Designing a minibinder against Chitinilyticum primosomal replication protein N

Target sequence: MRNRILLEGILDTVLTLRQTPAGIPIVEGELLHESEQHEAGLTRKVKCVVKIVVIGKPAEQFCRIPVHSTVRCKGFLAALNHRQPDRLVMHIDEYEFSESRKDHVPT

Starting binder: MSELEREFVDMVKAFRKKRDAGDSTLEELKADRAELNAVMAELVRKGEASQAAIYLEVDEDEKLEELIEDMQ

Backbone model:
């Protein structure tokens, strides 16, 4: 059964890097998504915050993405944990990012 | 797949089969969880943990945590 999700959004908070007891790196965060979607001939504004996780080898590089970057993610949906099966998190296994543009250089 | 990684996968399958038989104790579940994490830590240290094995370990650790919590 397929479970493949494509999502684009903004990293609006600082990413949290941690390790499992086995030493597996895990990065957790949130992706702010805004878009316009078409449904039954009507345009809908969509705005949501999606919990994201990156587990294992990709996590170390993912955690270096600057806050406010745009990230284009691929992965799958799973439950946040065994006690909250209706609370979803996106497991990211493939991504691209672009840093937000600023009008002046920080000092 | 390394021999250690194959043994890790087989170990997880054995944990699941034993639980499906319905005779796991709290002490056994805690021991299984400790062994799960020790073997994965060795795979990580050797650089032999595939991403698939990592996903399997994380899923199994969460399941064992759930079962242990439900028994306490």
């Amino acid at each position: 059964m397929r479970n493949r999700i494509l999502l684009e959004g903004i990293l609006d908070t600082v990413l949290t890097l941690r390790q499992t007891p086995a030493g597996i790196p895990i990065v957790e965060g949130e992706l702010l998504h805004e878009s316009e979607q078409h449904e039954a001939g009507l345009t809908r504004k969509v705005k949501c915050v999606v919990k994201i996780v990156v587990i294992g080898k990709p996590a170390e590089q993912f955690c270096r993405i600057p806050v406010h970057s745009t990230v284009r993610c691929k992965g799958f949906l799973a439950a946040l944990n065994h006690r909250q099966p209706d609370r979803l998190v996106m497991h990211i296994d493939e991504y691209e990012f672009s840093e937000s543009r600023k009008d002046h250089v920080p000092t | 797949m390394s021999e250690l990684e194959r043994e890790f996968v087989d170990m997880v399958k054995a944990f699941r089969k034993k639980r499906d038989a319905g005779d796991s104790t709290l002490e056994e579940l805690k021991a299984d969880r400790a062994e799960l994490n020790a073997v994965m830590a060795e795979l990580v240290r050797k650089g032999e943990a595939s991403q698939a094995a990592i996903y399997l370990e994380v899923d199994e650790d969460e399941k064992l945590e759930e079962l242990i919590e439900d028994m306490q």

All structures and binding effects here are computed predictions, and none has been tested by experiment.

1. The first mutation is V to F at position 44, in binder helix 2, where valine only grazes target A22, G23 and I24. Is this mutant expected to bind less well than the starting design, our initial reference? Result: No, better binding is expected. F44 rests against target I24, P25 and K57, so the larger ring probably fills space that valine cannot. Elsewhere, binder E62 gains contacts with target N81 and H82. This mutant becomes the reference.

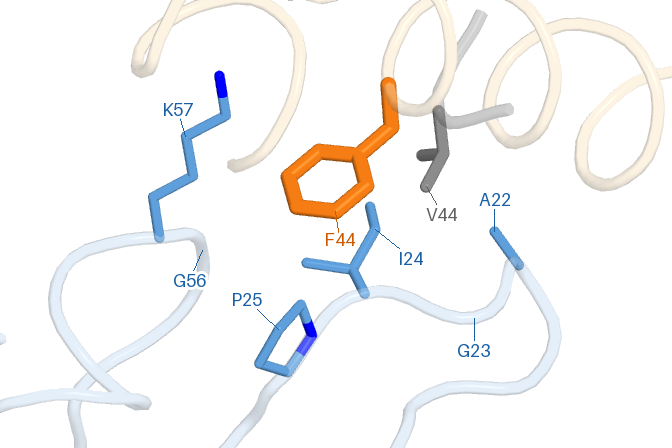
V to F at position 44, with the old side chain in gray, the new one in orange, and target A22 to P25, G56 and K57 in blue. The close-ups each come from a single predicted structure, whose polar contacts are dashed; the discussion ignores those that don't recur across predictions.

2. In helix 3, binder I54 touches target I24, and binder K63 touches target H82. Do I to V at position 54 and K to L at position 63 bring about stronger predicted binding? Result: No, predicted binding weakens. Both replacements keep their partners, while binder N37 loses contact with target P21 and binder E62 loses a hydrogen bond to the target H82 backbone. This mutant alone cannot separate the two effects.

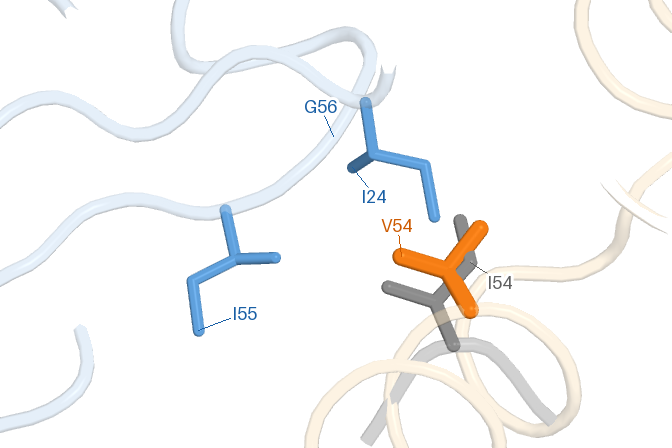
I to V at position 54, beside target I24, I55 and G56.

3. With only K to L at position 63, replacing the lysine against target H82, is the binder predicted to attach better than the reference? Result: No, it is predicted to attach less well. Leucine still meets target H82, so the contacts offer no clear explanation. This mutation may account for at least part of the previous loss.

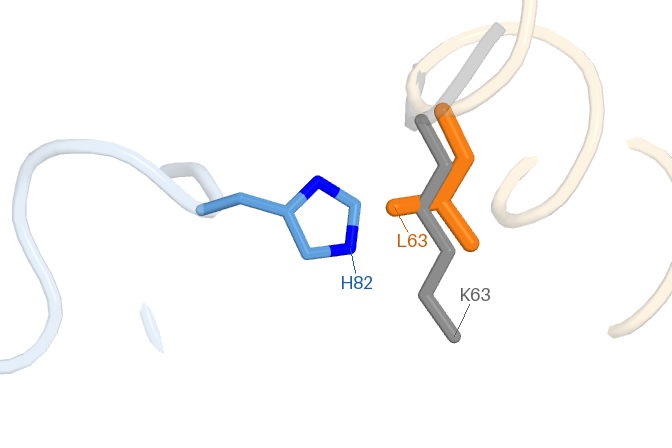
K to L at position 63, beside target H82.

4. Binder A41, in helix 2, sits against target A22. Is A to E at position 41 expected to weaken binding? Result: No, comparable binding is expected. Glutamate keeps that contact and finds no new partner for its charge. The reference retains alanine.

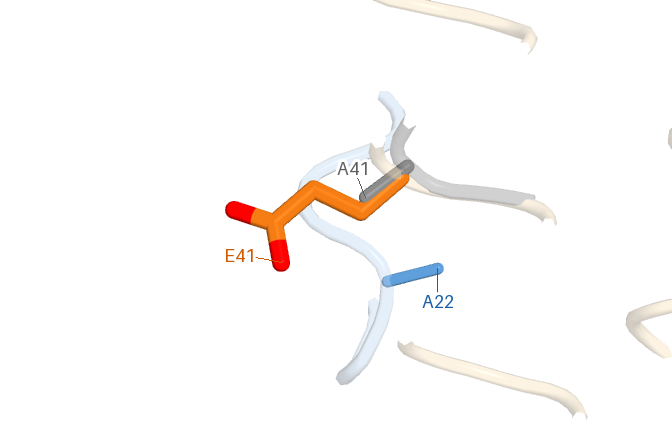
A to E at position 41, beside target A22.

5. Binder I54 and Y55 lie against target I24 and F76, respectively. Do I to L at position 54 and Y to F at position 55 strengthen modeled binding? Result: No, predicted binding is far weaker. The binder can no longer be placed on the target with confidence, so its contacts cannot be read. Isoleucine's branching or tyrosine's hydroxyl may matter, but neither mutation is tested alone.

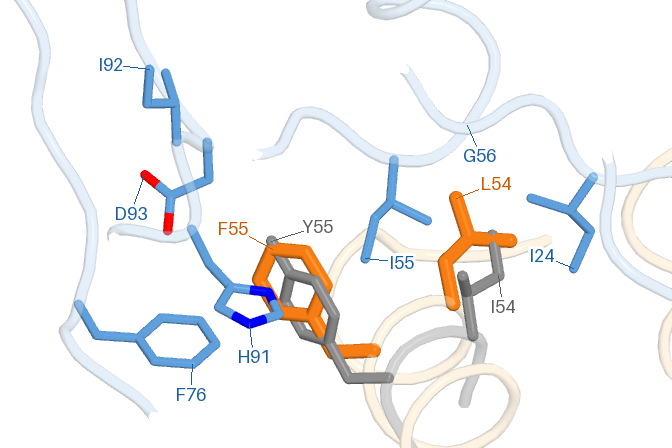
I to L at position 54 and Y to F at position 55, with target residues including I24, I55 and F76.

6. In helix 3, binder E57 only brushes target A22, while binder D59 hydrogen bonds to target H82. After E to Y at position 57 and D to Y at position 59, is the binder expected to attach better? Result: Yes, it is predicted to attach better. Y57 lies against target T20, A22 and I24, and hydrogen bonds to T20 and the A22 backbone. Y59 has no lasting contact here. A ring with a hydroxyl seems well suited to the partly polar patch facing position 57, though the gain belongs to the pair. Both mutations enter the reference.

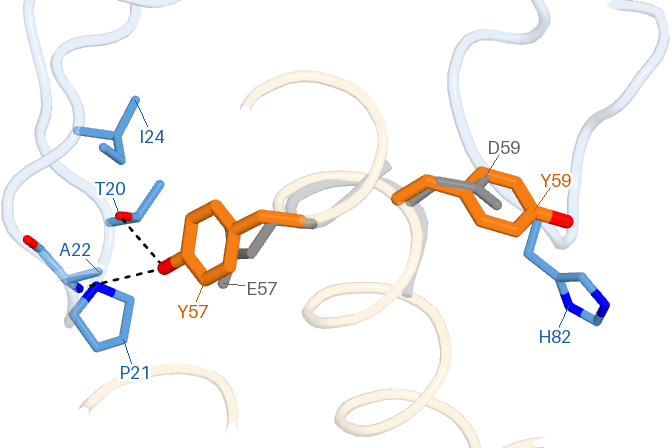
E to Y at position 57 and D to Y at position 59, with target T20, P21, A22, I24 and H82.

7. Binder N37, in helix 2, touches target P21 and hydrogen bonds to the target A22 backbone, next to the patch covered by binder Y57. Would N to W at position 37 with Y to S at position 57 be expected to weaken binding? Result: Yes, predicted binding is much weaker. W37 still meets target P21 but lacks the hydrogen bond, and S57 merely skims target I24. Losing the tyrosine's contacts is a plausible cause, although tryptophan may contribute.

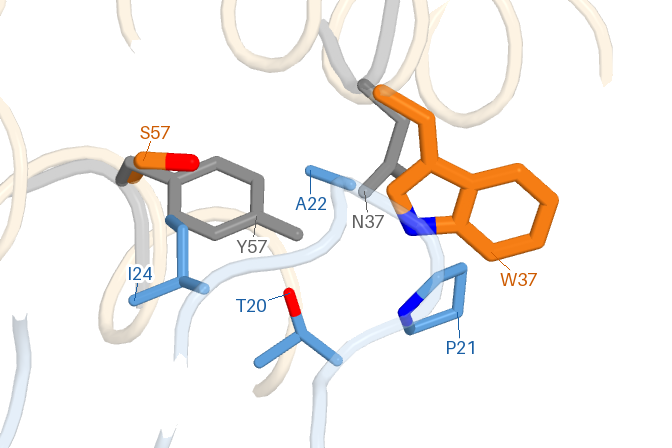
N to W at position 37 and Y to S at position 57, with target T20, P21, A22 and I24.

8. Binder D61, in helix 3, hardly reaches target P21. Does D to Y at position 61 bring about stronger computed binding? Result: Yes, stronger binding is predicted. Y61 settles against target P21, and aromatic rings often pair well with proline. That probably outweighs the loss of the hydrogen bond from binder N37 to target A22. This mutant becomes the reference.

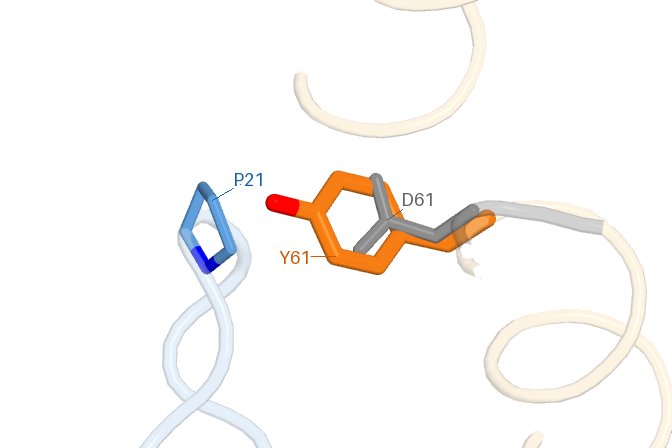
D to Y at position 61, beside target P21.

9. A to G at position 41 removes the methyl group that meets target A22. Is the binder expected to attach better afterward? Result: No, predicted binding is about as before. Glycine scarcely touches target A22, suggesting that this small contact contributes little. The mutation is not kept.

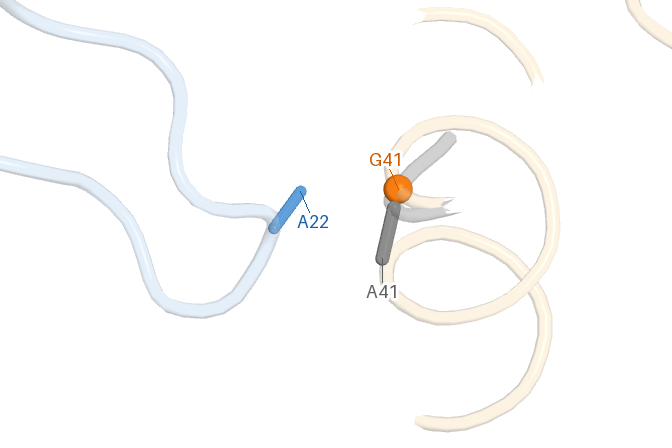
A to G at position 41, beside target A22.

10. Binder Y61 rests on target P21, and binder E69, further along helix 3, forms a salt bridge with target R83. Is a mutant with Y to F at position 61 and E to Q at position 69 expected to bind less well? Result: No, comparable binding is expected. F61 keeps the proline contact, while Q69 has no stable partner. Both the hydroxyl and this salt bridge look dispensable, unless their effects cancel. The reference is unchanged.

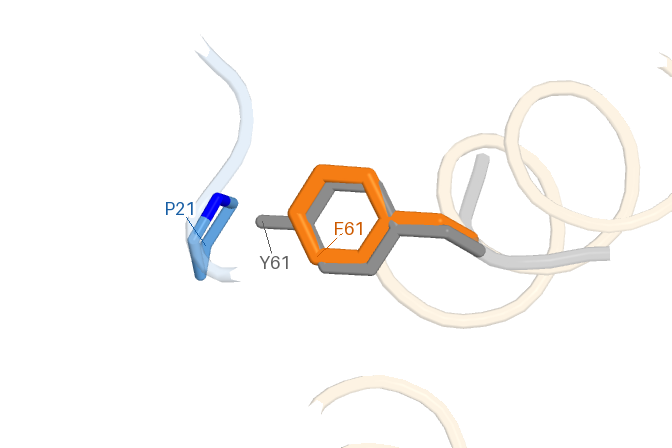
Y to F at position 61, beside target P21.

11. Binder Y55 contacts target I55 and F76, and binder Y61 contacts target P21. Do Y to W at position 55 and Y to H at position 61 strengthen predicted binding? Result: No, modeled binding weakens greatly. W55 touches target F76 and D93 but loses target I55, while H61 stays on the proline. Tryptophan may fit poorly, or the more polar histidine may be a poorer partner for proline.

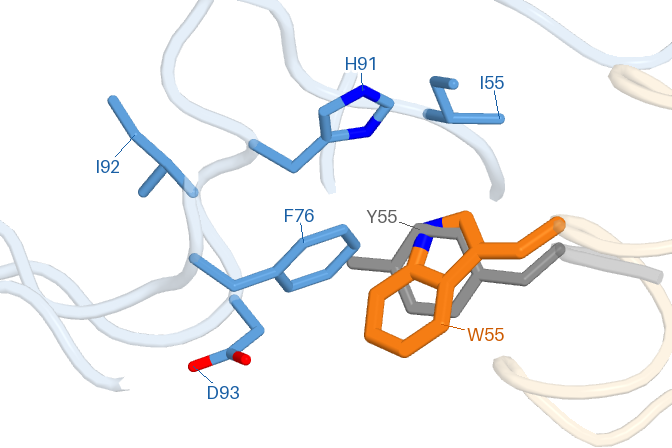
Y to W at position 55, with target I55, F76 and H91 to D93.

12. Binder M11, in helix 1, has no consistent contact with the target. After M to A at position 11, is the binder expected to attach better? Result: No, it is predicted to attach about as before. Alanine makes no lasting contact either. New contacts elsewhere, including a salt bridge from binder E62 to target R18, bring no evident benefit, and methionine stays.

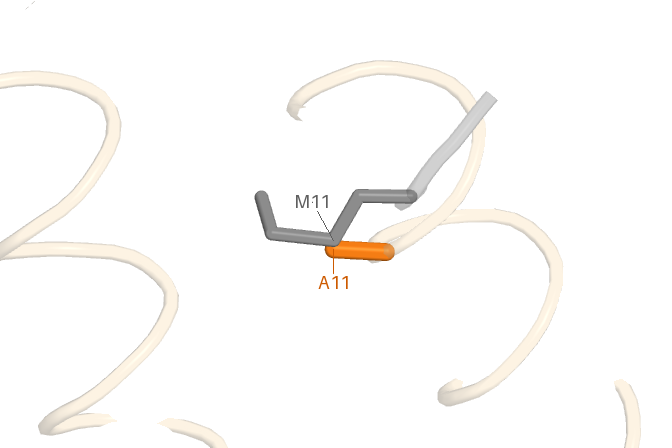
M to A at position 11, with no target residue near enough to show.

13. A to I at position 41 puts a branched side chain where alanine meets target A22. Would this mutant be expected to bind less well? Result: Yes, it is expected to bind far less well. I41 keeps that contact, but binder F44 loses target G23 and P25. Since glutamate and glycine are tolerated, size alone is an unlikely cause. Branching close to the backbone may displace F44, one helical turn away.

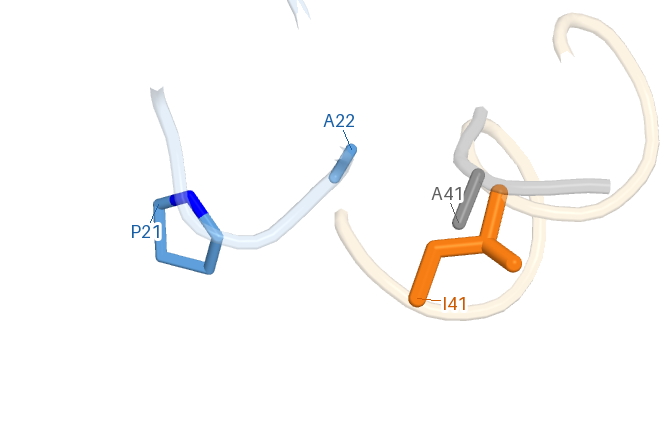
A to I at position 41, beside target P21 and A22.

14. Binder A49 lies in the loop between helices 2 and 3, with no persistent target contact in the reference. Does A to L at position 49 bring about stronger computed binding? Result: No, predicted binding weakens. Leucine finds no stable partner, and binder I54 loses target I24 and G56. The loop mutation may shift how helix 3 sits.

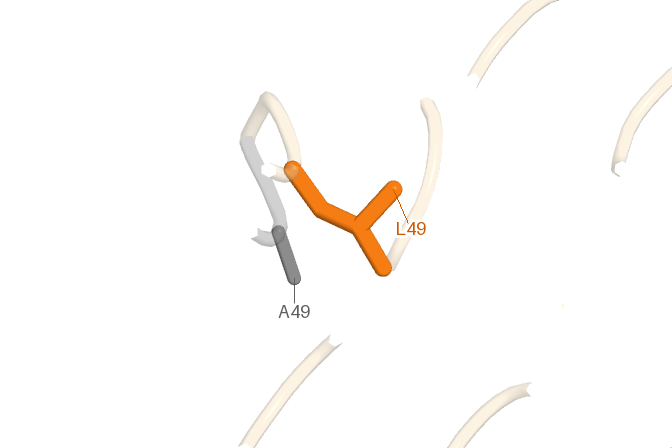
A to L at position 49, with no target residue near enough to show.

15. Binder N37 touches target P21 in the reference. After N to L at position 37, is the binder expected to attach better? Result: No, it is predicted to attach far less well. Leucine reaches both target P21 and A22, but binder M40 loses target A22, binder I54 loses target G56, and binder Y57 loses its hydrogen bond to target T20. The added nonpolar contact appears to disturb the surrounding fit.

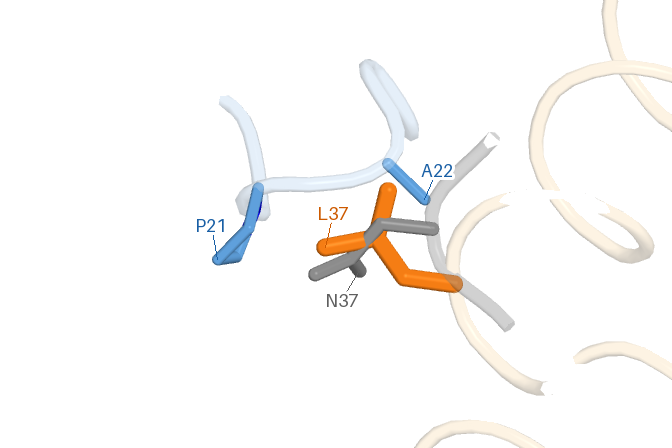
N to L at position 37, beside target P21 and A22.

16. Binder M40, in helix 2, lies against target A22 and I24. Binder E66, in helix 3, rests on target R83 with a salt bridge and a backbone hydrogen bond. Is M to N at position 40 with E to A at position 66 expected to weaken binding? Result: Yes, predicted binding is much weaker. Both shorter side chains only graze their former partners, and either loss could be responsible.

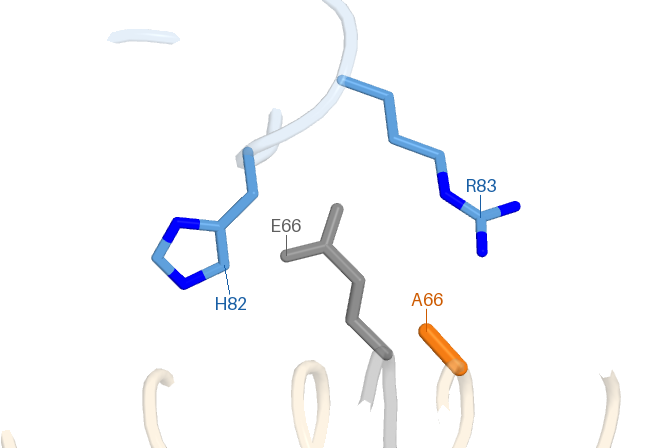
E to A at position 66, beside target H82 and R83.

17. E to Y at position 66 replaces that same glutamate on target R83. Does it strengthen modeled binding? Result: No, predicted binding matches the reference. Tyrosine gives up the salt bridge and hydrogen bond but still lies against the arginine, and binder K63 gains a backbone hydrogen bond to target H82. These contacts may compensate for the lost charge. The mutation is not kept.

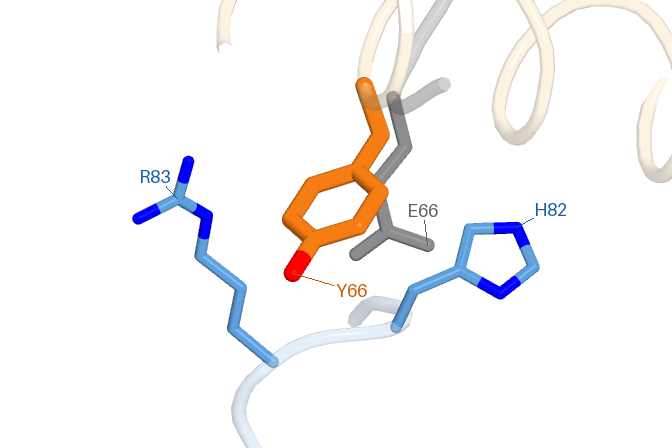
E to Y at position 66, beside target H82 and R83.

The best design overall is mutant 8, which carries V to F at position 44, E to Y at position 57, and D to Y at positions 59 and 61. It is predicted to bind far better than the start, with a confidently modeled interface.

Final binder: MSELEREFVDMVKAFRKKRDAGDSTLEELKADRAELNAVMAELFRKGEASQAAIYLYVYEYEKLEELIEDMQ

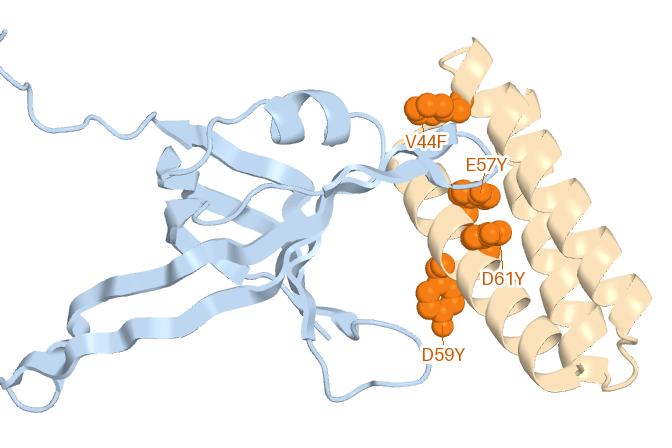
The final complex, with the target in pale blue, the binder in pale orange, and side chains that differ from the start as orange spheres.

The predictions favor a binder that covers target T20 to P25 with aromatic rings. That means phenylalanine at binder position 44, a tyrosine that can also hydrogen bond at 57, and tyrosine or perhaps phenylalanine at 61. Binder Y59 touches target H82 in the final model, but its contribution is never separated from that of Y57.

Around those rings, the predictions favor keeping binder M40, I54 and Y55 against the nonpolar surface of target A22, I24, I55 and F76, although the evidence comes from paired mutations. Binder Q51 and V58 also contact target I55 but are never varied. Near target H82, lysine is preferred to leucine at binder position 63. Binder E66, E69 and D70 form salt bridges with target R83, though the charge at either 66 or 69 appears replaceable.

The predictions disfavor leucine at binder positions 37 and 49 and isoleucine at 41, each of which costs contacts elsewhere. They seem to favor added bulk where a side chain falls just short of the target and can grow while leaving the main nonpolar contacts in place.